Client: The target is a bacterial DUF1642 domain-containing protein, with this sequence: MALDFKYVRIQGKELARNTMHAKGVFSMCWQLIQNDVMDEEDSDLYKEIDSWFAEVLPFPPQCKRQESVVCWFKTENSDEMMKMIRPALWLLERYNHPYYVVYTNTPGEIVYEDQYQIVAKADGYLQIDDLQESWSPEDE

The starting minibinder is: MTPEERRRRIRSALVRALLRQGRLTPEAIDVIMRVARELAENPGAGADMSVEELVRAYDEARARQ

Here is the predicted structure of the unmutated complex.
């Protein structure tokens, strides 16, 4: 069950630049926008979703400047975040971009933590303890 | 159109409509998913509904909560 795992992350297949871990959901959506794959109406929708997260989550940007770190939501406190991210996942599906909802109890060295999230060092491959949901074009 | 394709269209239309009205919240997502599921399962629903009709269905579903 997903409730047996402390941390959840939504990621894809492509590695984040200069790392051994897959890109997270926010990076994947921004990549589609930056590469002009996403039309203007969809891009505007994503930007509003992103703005909601920016208002709700504390933002310690110094931790995100480290290229070898990953962010996880805390499963126990992330219900609203997991609901609000749904439109972004639907955009990924619309643009045929796969995603995986993965869980762990073993995130590595935590360098930042708040009520909703952690940032952990990712010096190698992530330890993923469970995969509860995924989407890819082959599933259609 | 399959029920799944109908469901996806309804939820997309509702997300966009509620966003334009400044009403897109985590709670709205739950209602959108329920409305899209229910309408997609009914014959003739969803594909022929205007944005105004979809928002009205949403408002009725939200009131039942």
């Amino acid at each position: 069950m997903a409730l047996d795992f402390k941390y959840v992350r939504i990621q894809g297949k492509e590695l984040a630049r200069n790392t051994m871990h897959a890109k997270g959901v926010f990076s994947m959506c921004w990549q589609l926008i930056q590469n002009d794959v996403m039309d203007e109406e969809d891009s505007d929708l994503y930007k509003e979703i992103d703005s909601w997260f920016a208002e709700v989550l504390p933002f310690p940007p110094q931790c995100k400047r480290q290229e070898s770190v990953v962010c996880w939501f805390k499963t126990e406190n992330s219900d609203e975040m997991m609901k609000m991210i749904r439109p972004a996942l639907w955009l990924l599906e619309r643009y045929n971009h796969p995603y995986y909802v993965v869980y762990t109890n073993t995130p590595g060295e935590i360098v930042y933590e708040d009520q909703y999230q952690i940032v952990a060092k990712a010096d190698g491959y992530l330890q993923i303890d469970d995969l509860q949901e995924s989407w890819s074009p082959e599933d259609e | 159109m399959t029920p799944e394709e109908r469901r996806r269209r309804i939820r997309s239309a509702l997300v966009r409509a509620l966003l334009r009205q400044g009403r897109l919240t985590p709670e709205a997502i739950d209602v959108i998913m329920r409305v899209a599921r229910e309408l997609a399962e009914n014959p003739g629903a969803g594909a022929d509904m205007s944005v105004e009709e979809l928002v009205r269905a949403y408002d009725e579903a939200r009131a039942r909560q």

Consultant: Every structure and outcome here comes from computational prediction, with nothing measured.

Client: What does Arg11→Tyr do in the binder's first helix?

Consultant: It gives a predicted loss. Arg11 rests against the target's Trp90 and forms a salt bridge with its Glu93. Tyrosine offers a ring but no positive charge, which may be the cost. The mutant has no reliable placement on the target.

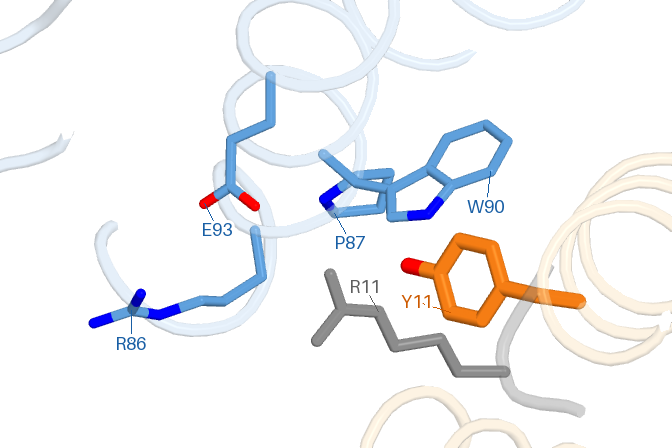
Arg11→Tyr, with the old side chain gray, the new one orange, and target residues Arg86, Pro87, Trp90 and Glu93 blue. Each close-up shows one of several predicted models, with close polar atoms joined by dashes; the discussion ignores those that don't recur across predictions.

Client: And a larger ring, Arg11→Trp?

Consultant: Also a predicted loss. Two tryptophans can stack in principle, but no dependable arrangement emerges with target Trp90, and this substitution likewise removes the charge.

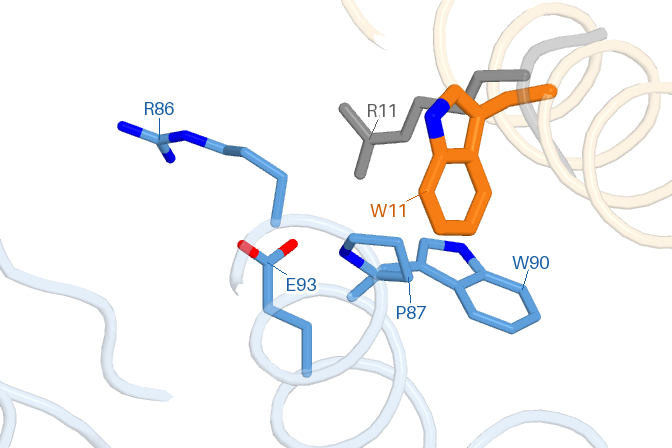
Arg11→Trp beside target Arg86, Pro87, Trp90 and Glu93.

Client: What about Arg11→Ile?

Consultant: The prediction is a loss, with the binder's position uncertain. Short, branched isoleucine probably cannot replace a side chain that both lies along target Trp90 and reaches Glu93.

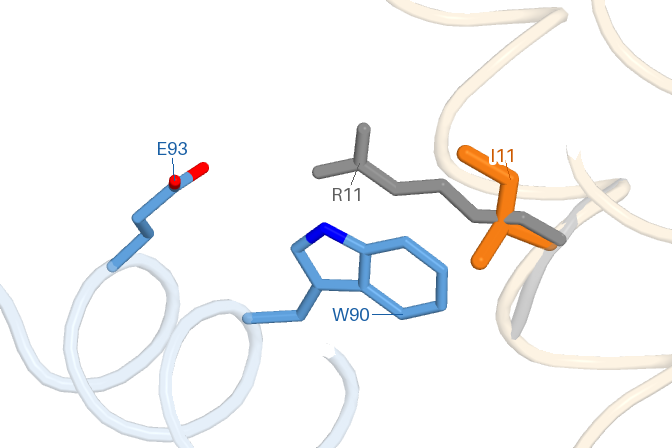
Arg11→Ile overlaid on the baseline pose, with target Trp90 and Glu93.

Client: How does Pro26→Lys fare in the binder's second helix?

Consultant: It brings a predicted loss. Pro26 nestles among the target's Trp52, Glu80, Lys83 and Met84. The mutant's contacts are unresolved, but a long, charged chain plausibly fits there less well than a compact, nonpolar ring.

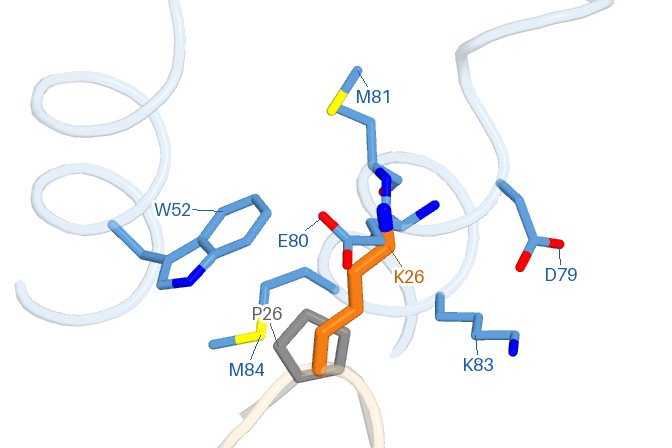
Pro26→Lys overlaid on the baseline pose, near target Trp52, Glu80, Lys83 and Met84.

Client: And Leu24→Lys, in the binder's loop?

Consultant: A loss is predicted. Leu24 makes a hydrophobic contact with target Met84, for which a charged lysine is presumably a poorer partner. There is no trustworthy pose to confirm that.

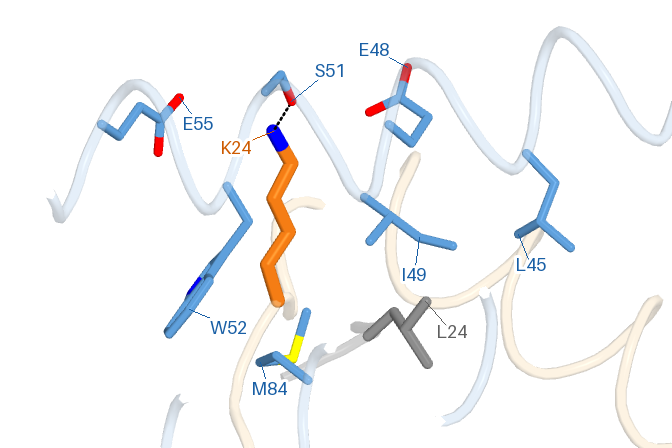
Leu24→Lys among target residues including Glu48, Trp52 and Met84.

Client: What happens with Glu27→Val in the second helix?

Consultant: It comes out as a predicted loss. Glu27 lies near the target's Glu80, so removing a like charge might seem helpful. Yet the mutant has no convincing placement, and the contacts do not explain why.

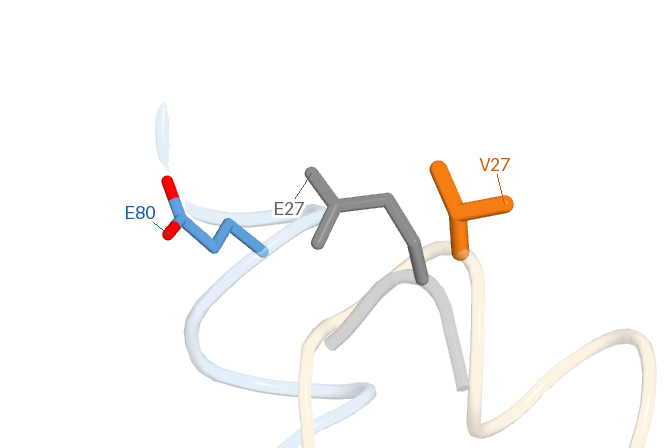
Glu27→Val with target Glu80.

Client: Further along that helix, Ile29→Ala?

Consultant: That is a predicted loss. Ile29 sits against the target's Lys83, Arg86 and Pro87. Alanine's methyl group probably covers too little of that helical surface, though the resulting arrangement is uncertain.

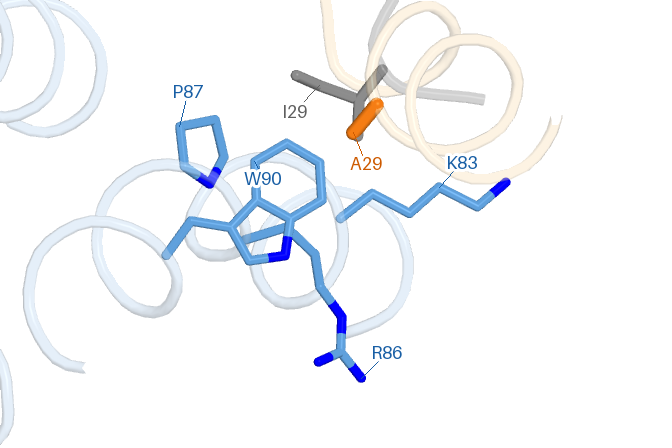
Ile29→Ala with target Lys83, Arg86, Pro87 and Trp90.

Client: And next door, Asp30→Trp?

Consultant: Here the predicted loss is large. Asp30 touches target Lys83 and pairs with its charge. Tryptophan removes the acid and adds bulk, and either could be why no reliable complex emerges. The starting design is still the baseline.

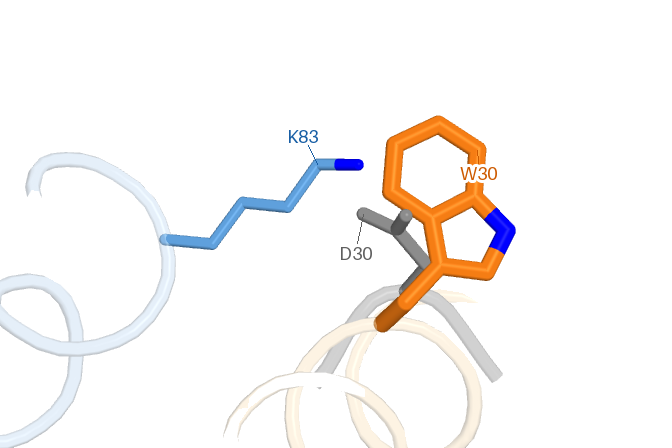
Asp30→Trp with target Lys83.

Client: What does Met33→Glu do in the same helix?

Consultant: It yields a predicted gain and becomes the baseline. Both side chains lie against target Trp90, so that contact alone does not explain it. The new negative charge may suit the nearby target Arg86.

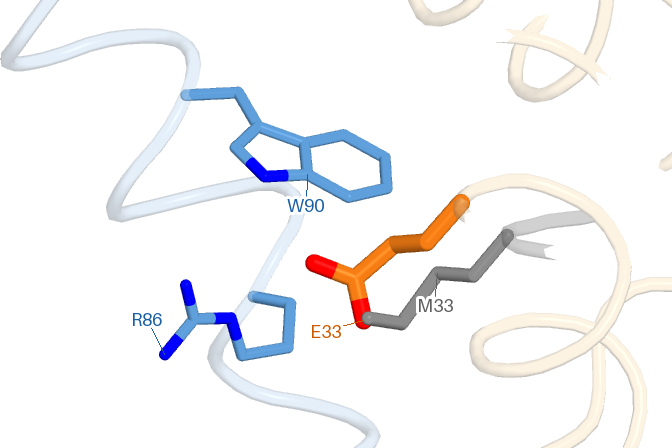
Met33→Glu with target Arg86 and Trp90.

Client: With Glu33 in the binder, how does Arg11→Leu fare?

Consultant: It shows a predicted loss. Leucine still meets target Trp90 but gives up the salt bridge to Glu93, suggesting that hydrophobic contact supplies only part of what arginine offers.

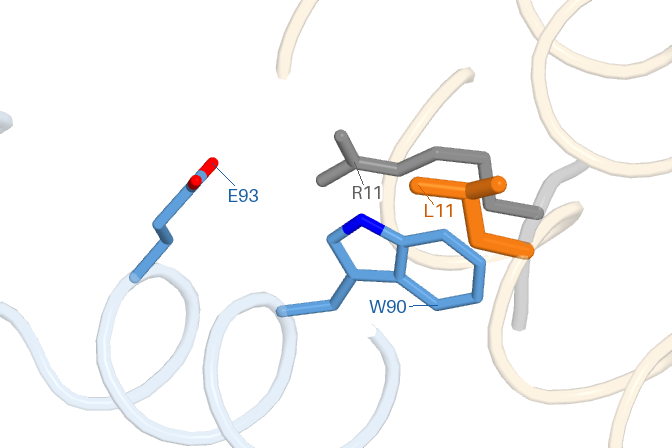
Arg11→Leu with target Trp90 and Glu93.

Client: And Leu19→Ala, in the first helix?

Consultant: A large predicted gain, so Ala19 joins Glu33 in the baseline. Leucine contacts the target's Leu45 and Glu48, while alanine keeps only Glu48. Meanwhile, binder Ser12 gains a hydrogen bond to target Arg94, and binder Arg16 a salt bridge to target Asp39. The smaller side chain may let the helix settle into a better fit.

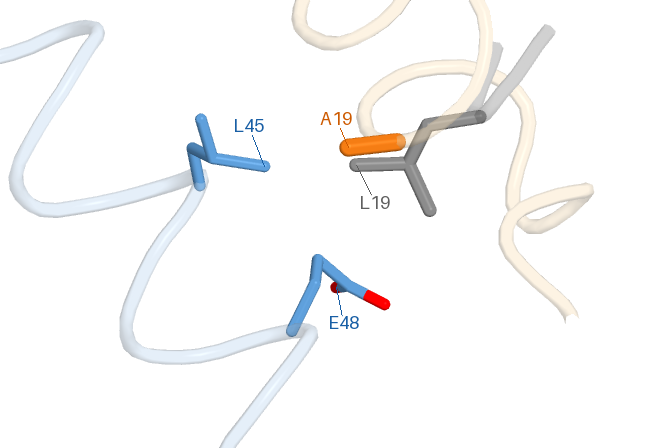
Leu19→Ala with target Leu45 and Glu48.

Client: What about Thr25→Ser in the loop?

Consultant: The prediction is essentially unchanged, and the baseline keeps threonine. Either residue only grazes target Met84. Binder Leu24 loses its contact with that methionine, at no evident cost.

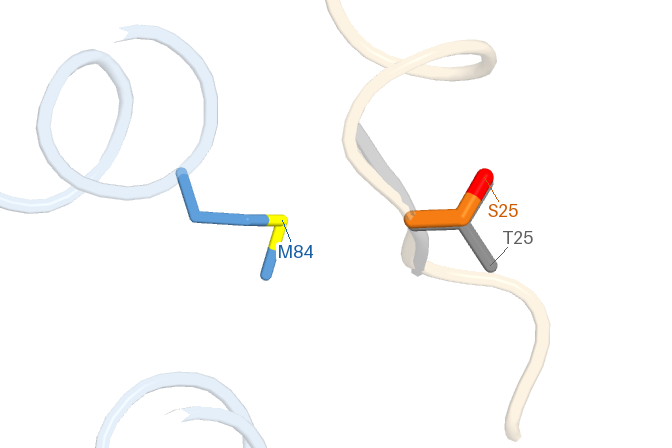
Thr25→Ser with target Met84.

Client: How does a charge reversal in the first helix, Arg16→Asp, turn out?

Consultant: As a predicted loss. Arg16 forms salt bridges with the target's Asp39, Glu41 and Asp42, though it also lies near Arg94. Aspartate pairs with that arginine but puts a like charge beside Asp42, and binder Ala19 loses touch with target Glu48. The new pairing apparently cannot make up for abandoning the acidic patch.

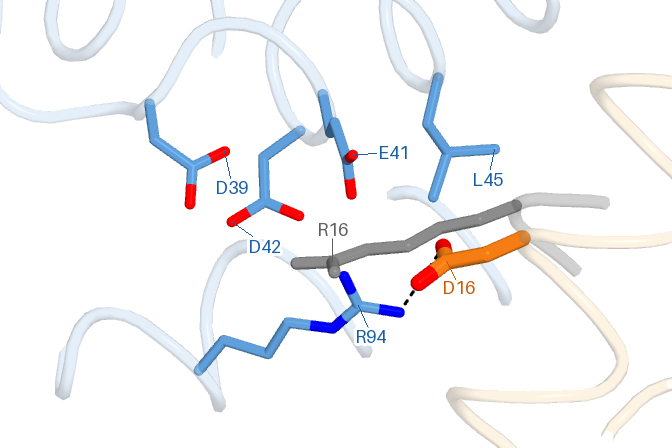
Arg16→Asp with target Asp39, Glu41, Asp42, Leu45 and Arg94.

Client: Back in the loop, Leu24→Phe?

Consultant: This substitution causes a large predicted loss. The binder sits differently, with phenylalanine against the target's Arg86, Pro87 and Trp90 instead of Met84. Size and shape seem to matter here as well as hydrophobicity.

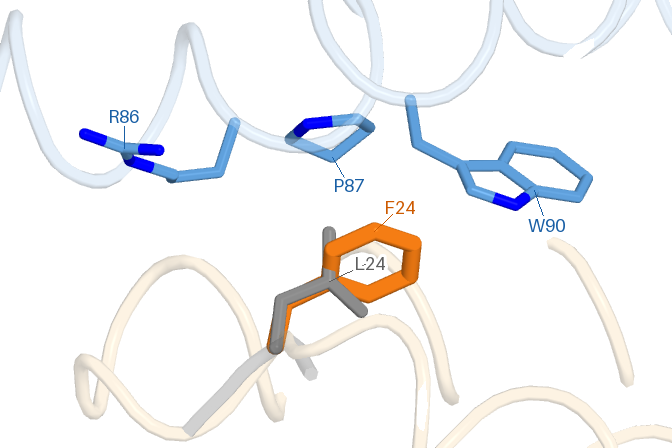
Leu24→Phe with target Arg86, Pro87 and Trp90, the baseline binder overlaid on the new pose.

Client: And Ala19→Pro?

Consultant: A large loss is predicted. Alanine's contact with target Glu48 disappears, and proline finds no lasting partner. Glu48 instead hydrogen-bonds to the backbone of binder Leu24, and binder Arg8 meets target Glu93. Binder Asp30 loses a salt bridge to target Arg86, while binder Glu5 approaches the like-charged target Glu140. Proline lacks a backbone amide hydrogen and may distort the helix, shifting these distant contacts.

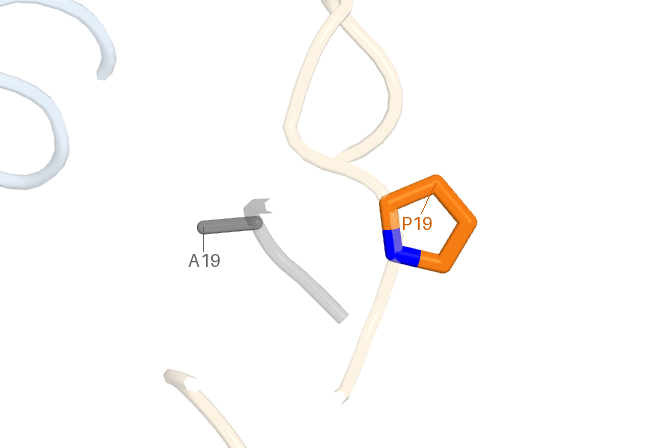
Ala19→Pro, with the baseline binder overlaid on the new pose.

Client: What does Leu24→Glu do?

Consultant: It produces a large predicted loss, with no dependable pose. A carboxylate is probably a poor replacement for leucine against the target's nonpolar Met84, especially with its Glu48 nearby.

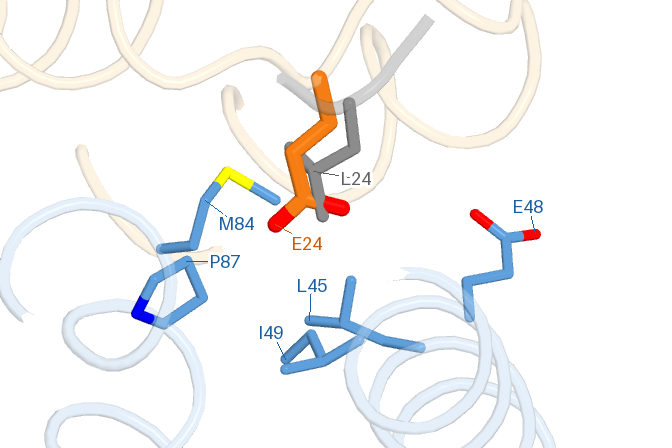
Leu24→Glu with target Leu45, Glu48, Ile49, Met84 and Pro87.

Client: How about Arg11→Phe?

Consultant: The predicted loss is large. In this baseline Arg11 rests on target Trp90 without the Glu93 salt bridge, so losing that bridge cannot be the cause. Phenylalanine touches the target's Arg86, Pro87 and Trp90, but its neighbours rearrange. Binder Val15 moves from Trp90 to Pro87, binder Ser12 trades its hydrogen bond to target Arg94 for contact with Trp90, and binder Arg16 loses target Asp39. The ring may gain local packing at the expense of the whole helix's fit.

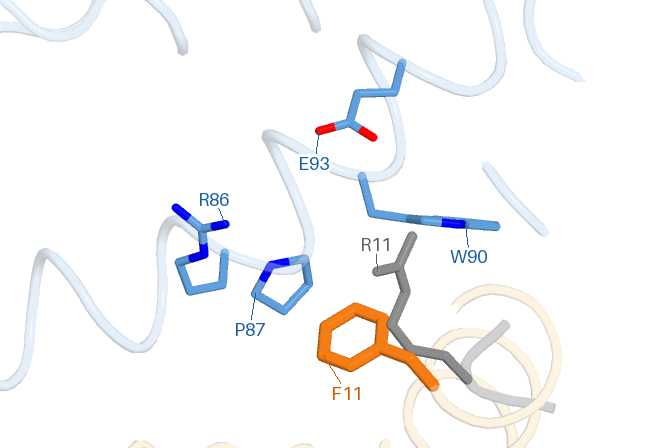
Arg11→Phe with target Arg86, Pro87, Trp90 and Glu93.

Client: And Arg8→His, in the first helix?

Consultant: It earns a predicted gain and enters the baseline. Arg8 pairs with target Glu140 in the starting design but by now has no consistent partner. Histidine hydrogen-bonds to the target's Asp42 and lies against its Arg94, where a compact, mostly neutral ring plausibly fits better than another positive charge. Binder Glu5 gains a salt bridge to Arg94 as Ser12 loses its hydrogen bond there. Binder Arg16 exchanges its bridges to target Asp39 and Asp42 for packing against Asp44 and Leu45.

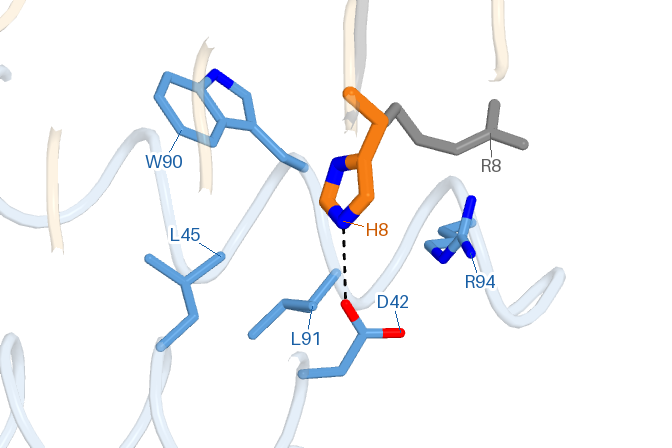
Arg8→His with target Asp42, Leu45, Trp90, Leu91 and Arg94, the preceding binder overlaid on the new pose.

Client: Which design is best overall?

Consultant: The one combining Met33→Glu, Leu19→Ala and Arg8→His, a large predicted gain over the start with a confidently modelled interface: MTPEERRHRIRSALVRALARQGRLTPEAIDVIERVARELAENPGAGADMSVEELVRAYDEARARQ

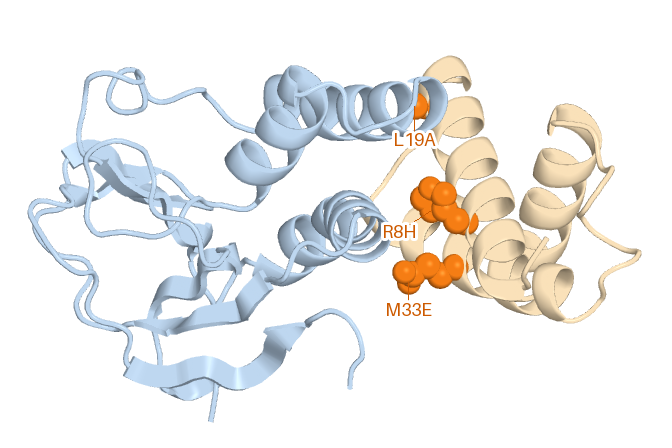
The final complex, with the target pale blue, the binder pale orange and the substituted side chains as orange spheres.

Client: So what does this target want from a binder?

Consultant: The predictions favor closely fitted packing bordered by polar pairs. On the binder's first helix, that means Arg11 against target Trp90, Val15 against Leu45 and Trp90, Arg16 against Asp44 and Leu45, and a small Ala19 against Glu48. Binder His8 engages target Asp42 and, along with Glu5, target Arg94.

In the loop and second helix, they favor the binder's nonpolar Leu24, Pro26 and Ile29 around target Met84, with the proline also meeting Trp52 and the isoleucine Pro87. Acids complement the basic residues nearby: binder Asp30 pairs with target Lys83 and Arg86, while binder Glu33 ends up pairing with Arg86 and hydrogen-bonding to Trp90.

At binder position 11, they disfavor aromatic or branched hydrophobic replacements. They also argue against an acid at 16, leucine or proline at 19, charge or a bulky ring at 24, lysine at 26, valine at 27, alanine at 29 and tryptophan at 30.